# Mutational analysis of a minibinder against Desulfobacteraceae bacterium CheW

Target, purine-binding chemotaxis protein CheW: MNQKAFLIFSIDDLLYALSVMDVKHIIRSVAITPLSDAPDLMTGILNMGGSFIPVIDIRRQFNLSPKALQVSDRFIIADACGYTIAFIADTIEGVVELSREPLFGDLLPADIVSSTLFPDIEKFIVGVSQFNNRTVLIYDINTLFPEEEIRLATEALTTNQIEEPA

Starting minibinder: SEEEEEEKVIRLGAEILYDESGGEPTDPERFVEEAAEEILRLVGHLLPSSPEEAKRKLKRTIREIIREYGQ

All structures and all effects of mutations were inferred from computational predictions rather than measured.

## 1. Candidate E5F

E5F was predicted to strengthen binding to the target. In the binder's first helix, E5 had touched target M21 and hydrogen-bonded to the backbone of K4 and A5. Phenylalanine gave up those bonds but packed against target N2, A5, V20 and M21, suggesting that this largely nonpolar patch suited a hydrophobic residue. This candidate became the template.

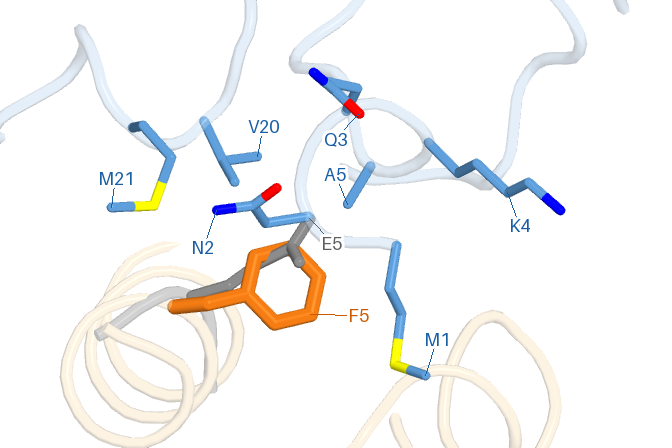
E5F (old side chain gray, new orange) beside target N2, A5, V20 and M21 (blue). These views use one predicted model apiece and draw its polar contacts as dashes; some don't hold up in repeat predictions, and the text doesn't count them.

## 2. Candidate L12I+L46M

With L12I+L46M, predicted binding weakened. In helix 1, isoleucine kept leucine's contacts with target V20 and V23 but exchanged H25 for K24 and V95. In helix 2, methionine retained target A5 and E97 but lost K4. Binder F5 also left target V20. Neither mutation could be blamed individually.

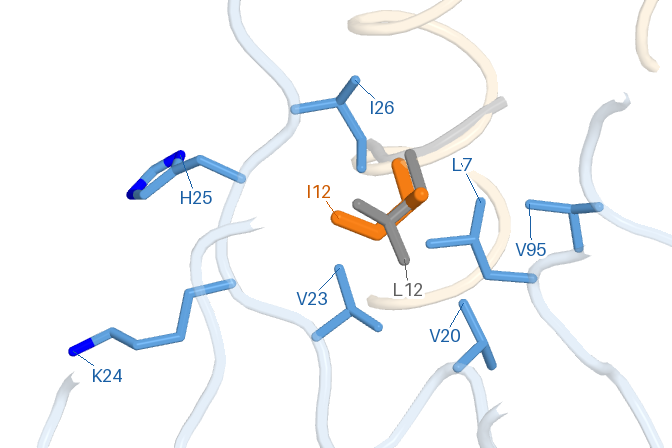
L12I with target V20, V23, K24, H25 and V95.

## 3. Candidate E4T

The effect of E4T on predicted binding was strongly detrimental. Binder E4 had rested against target M21, whereas threonine made no stable contact, perhaps being too short. New hydrogen bonds from binder R11 to target K24 and H25 did not compensate.

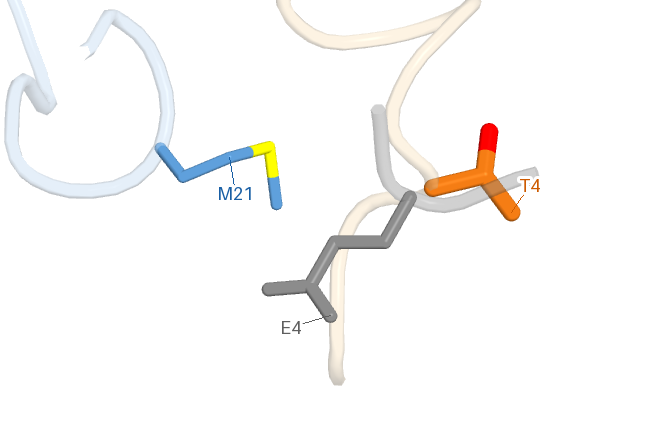
E4T with target M21.

## 4. Candidate F5K+L12M

F5K+L12M was predicted to weaken binding greatly. The complex could not be modelled with confidence, so the new contacts were unknown. Both original residues had packed around target V20, and placing a charge at this nonpolar patch may have been costly, although the mutations were not separated.

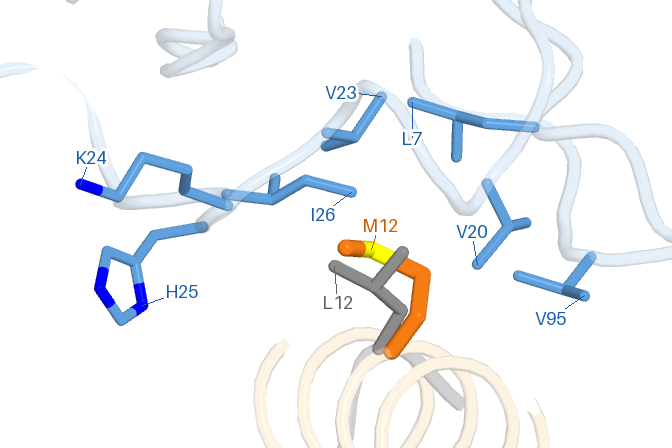
L12M with target V20, V23 and H25.

## 5. Candidate L17K+D19N

With L17K+D19N, predicted binding improved. Binder position 17 made no persistent contact before or after. Near the end of helix 1, D19 had formed salt bridges with target R28 and R74. Asparagine instead hydrogen-bonded to the backbone of target I26 and R74 and packed against I27, R28 and R74. Unlike aspartate, its amide can donate hydrogen bonds, which may have suited this strand edge. Binder L12 and I16 also gained contact with target I26. Both mutations entered the template.

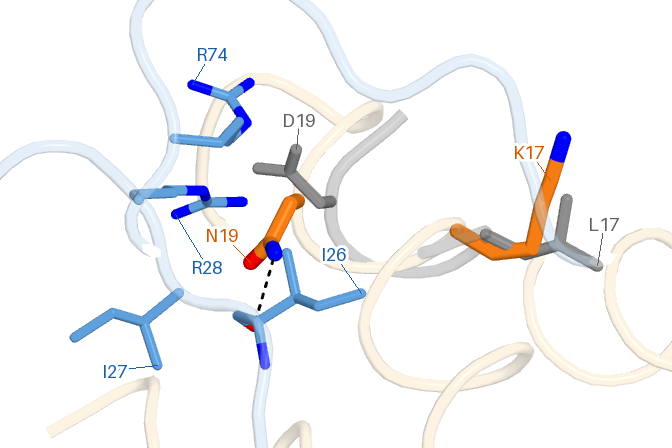
L17K+D19N with target I26, I27, R28 and R74.

## 6. Candidate E15D+P25I

The effect of E15D+P25I on computed binding was detrimental. Binder E15 had hydrogen-bonded to target H25 and the I26 backbone. The shorter aspartate kept the I26 bond but lost H25, which bonded to binder R11 instead. Binder loop position 25 stayed off the interface, although removing its proline could also have mattered.

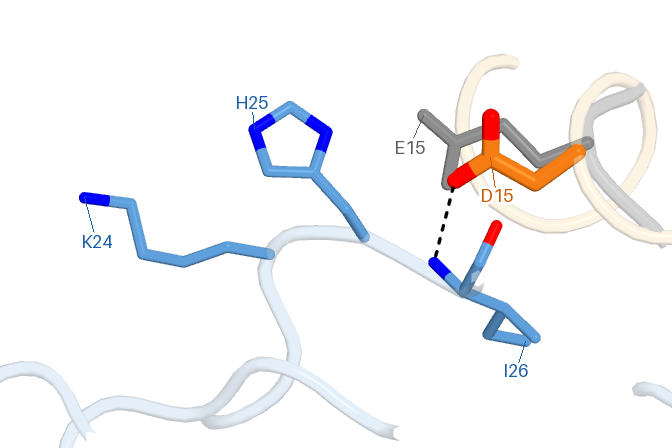
E15D with target K24, H25 and I26.

## 7. Candidate E20L

E20L was predicted to weaken binding substantially. Binder E20 had only grazed target R74, and leucine made similarly marginal contact with R74 and I92, while binder N19 stopped packing against R74. Removing a negative charge near arginine may have contributed, but the contacts did not explain so large an effect.

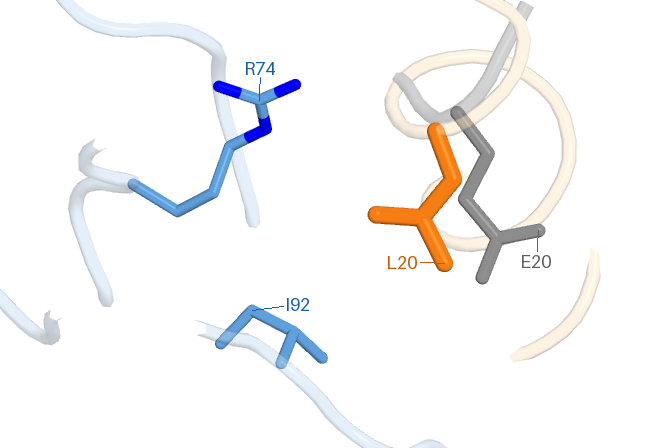
E20L with target R74 and I92.

## 8. Candidate G13A+I65V

With G13A+I65V, modelled binding improved. Binder G13 had brushed target V95, but neither new residue made a lasting contact. In helix 3, binder Y69 gained a hydrogen bond to target H25 and packing against I27 and M48, while helix 2 lost some contacts. The benefit was probably indirect: alanine favors helices, and a smaller residue at 65 may have let helix 3 settle differently. Both mutations joined the template.

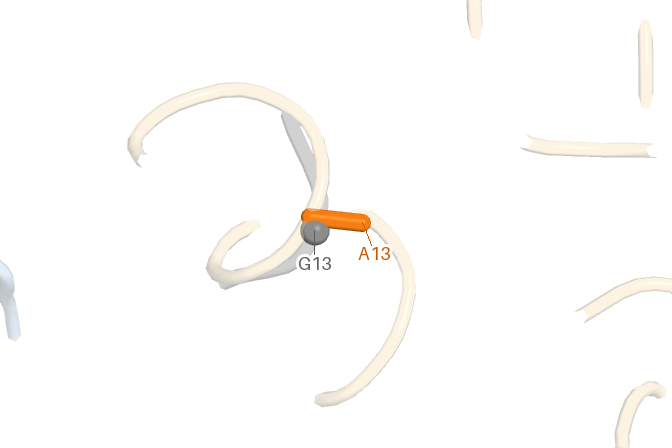
G13A, with no target residue near enough to be drawn.

## 9. Candidate L12Y+E15L

The effect of L12Y+E15L on predicted binding was severely detrimental, and no reliable binding arrangement emerged. Tyrosine may have crowded the space that L12 filled among target V20, V23, H25 and I26, and a leucine side chain could not reproduce the hydrogen bonds of E15.

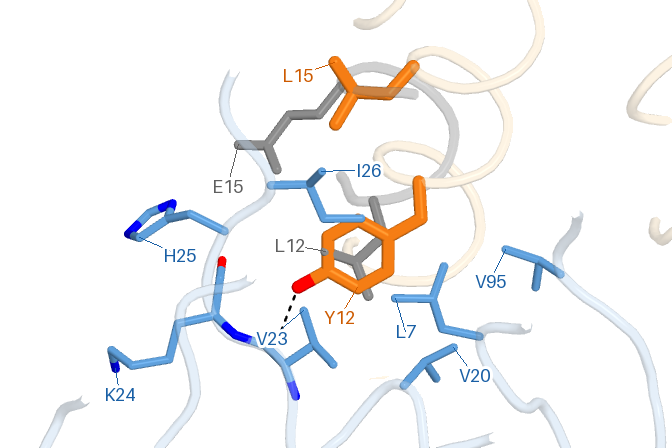
L12Y+E15L with target V20, V23, H25 and I26.

## 10. Candidate I16V

I16V was predicted to weaken binding. Binder I16 had packed against target I26, I92 and G94, but valine reached only I92, apparently underfilling this hydrophobic site. Binder L12 and A13 gained nonpolar contacts, while others with target H25, R28 and R74 were lost.

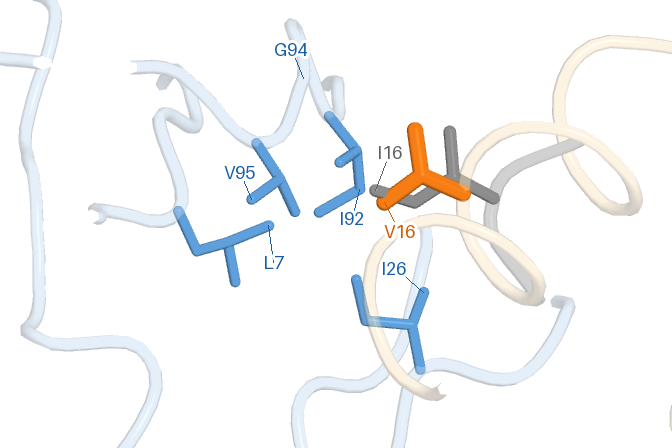
I16V with target I26, I92 and G94.

## 11. Candidate E4P+E15Q

With E4P+E15Q, predicted binding weakened sharply. Glutamine preserved glutamate's contacts with target H25 and I26, whereas proline lost M21. Binder G23 and Y69 also lost contact with target R28 and M48, respectively. The resemblance to E4T pointed toward position 4, without excluding a cost from neutralizing E15.

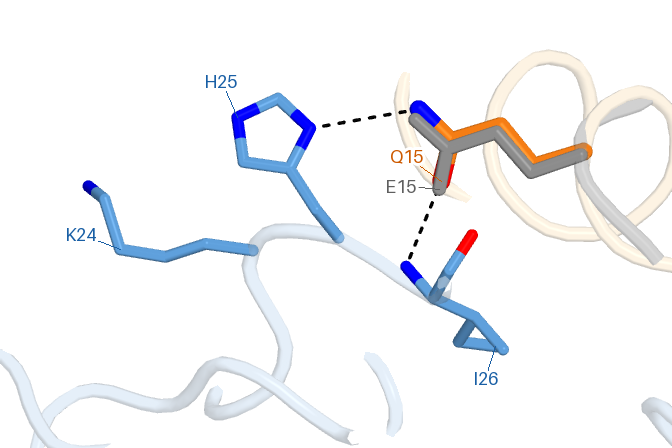
E15Q with target K24, H25 and I26.

## 12. Candidate Y18E+L46H

The effect of Y18E+L46H on computed binding was strongly detrimental. Glutamate replaced tyrosine's packing against target R28 with a salt bridge, and histidine added a hydrogen bond to target E97, which leucine had only touched. However, the binder shifted, and its G23 lost a backbone bond to R28. The new polar pairings apparently did not make up for the altered fit.

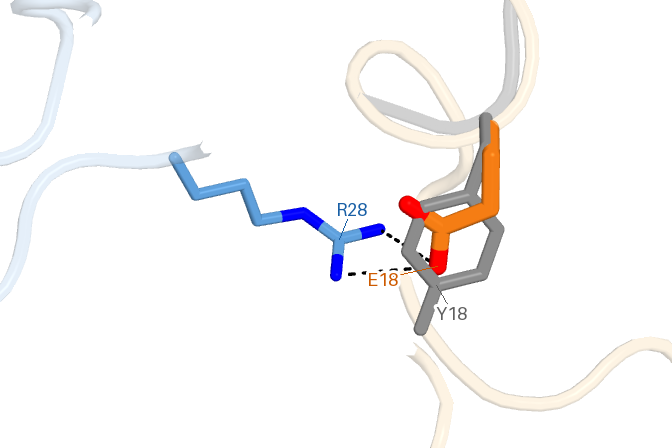
Y18E with target R28.

## 13. Candidate E15P+E24A

E15P+E24A was predicted to weaken binding markedly. Binder loop position 24 remained off the interface, but proline lost all of glutamate's contacts with target H25 and I26. Binder Y18 also left target R28, and N19 lost its bond to I26, consistent with proline distorting helix 1.

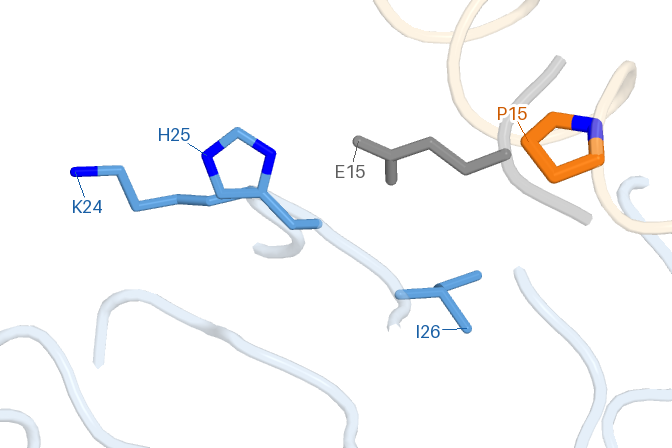
E15P with target K24, H25 and I26.

## 14. Candidate K8M

With K8M, modelled binding weakened. Binder K8 had lain against target V20 and M21 and hydrogen-bonded to the V23 backbone. Methionine kept only M21, suggesting that the site needed lysine's terminal amine as well as its aliphatic stem.

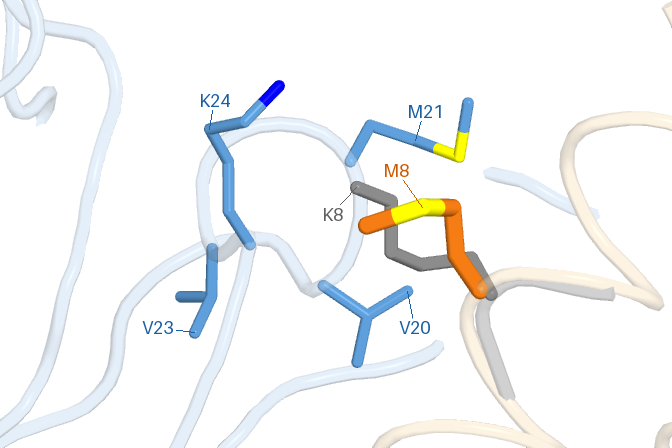
K8M with target V20, M21 and V23.

## 15. Candidate N19D

The effect of N19D on predicted binding was detrimental. Restoring aspartate recovered a salt bridge to target R74 but sacrificed the bonds to the I26 and R74 backbone and the packing against I27 and R28. Binder Y18 and S21 also lost R28. This isolated reversal supported asparagine as a contributor to the gain in candidate 5.

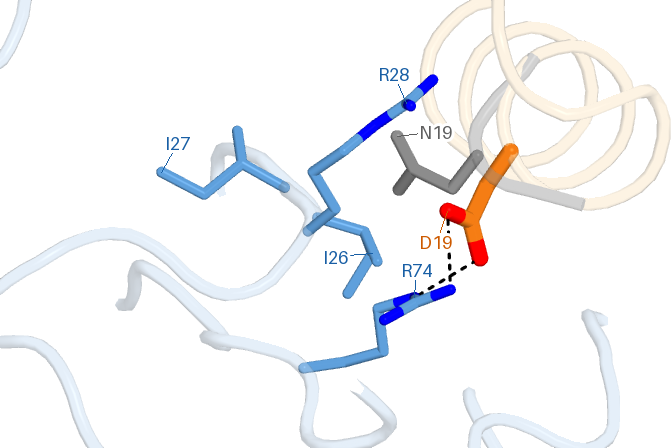
N19D with target I26, I27, R28 and R74.

## 16. Candidate F5L+E24Q

F5L+E24Q was predicted to leave binding essentially unchanged. Leucine retained target M21 but lost A5 and V20, while binder V9 gained target V95. Binder position 24 again made no stable contact. An aromatic ring at position 5 thus seemed dispensable, although the template was kept.

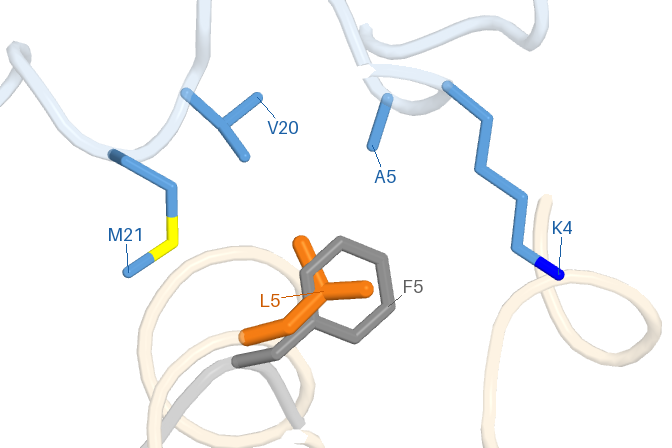
F5L with target A5, V20 and M21.

## Final design and target preferences

The best design combined E5F+G13A+L17K+D19N+I65V. Its interface was modelled with confidence, and its predicted binding far exceeded that of the starting minibinder.

Final sequence: SEEEFEEKVIRLAAEIKYNESGGEPTDPERFVEEAAEEILRLVGHLLPSSPEEAKRKLKRTIREVIREYGQ

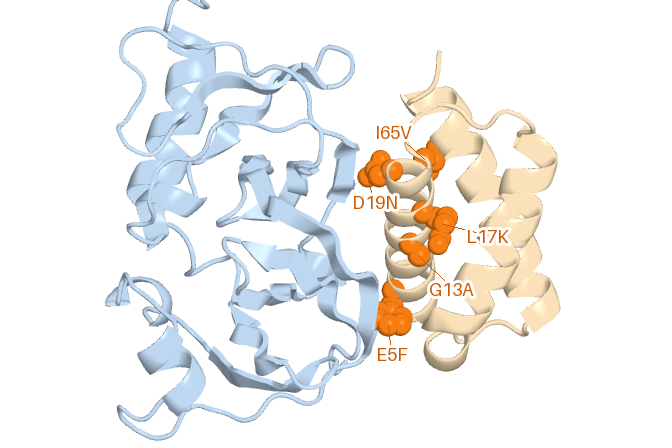
The final complex, with the target pale blue, the binder pale orange and the mutated side chains as orange spheres.

Binder helix 1 carried most of the interface. Around target V20 and M21, the predictions favored glutamate at binder position 4, a hydrophobic phenylalanine or leucine at 5, and lysine at 8 to reach the V23 backbone. Beside target I26, they favored isoleucine at 16, along with L12 and E15, although those two were only varied alongside other mutations. Near target R28 and R74, they favored a hydrogen-bonding asparagine at 19 and retention of Y18 and E20. Binder V43 and L46 added packing against target V95 and E97, and Y69 against H25, I27 and M48.

The predictions argued against shortening side chains at binder positions 4 or 16, introducing proline into helix 1, or trading close packing and backbone hydrogen bonds for salt bridges.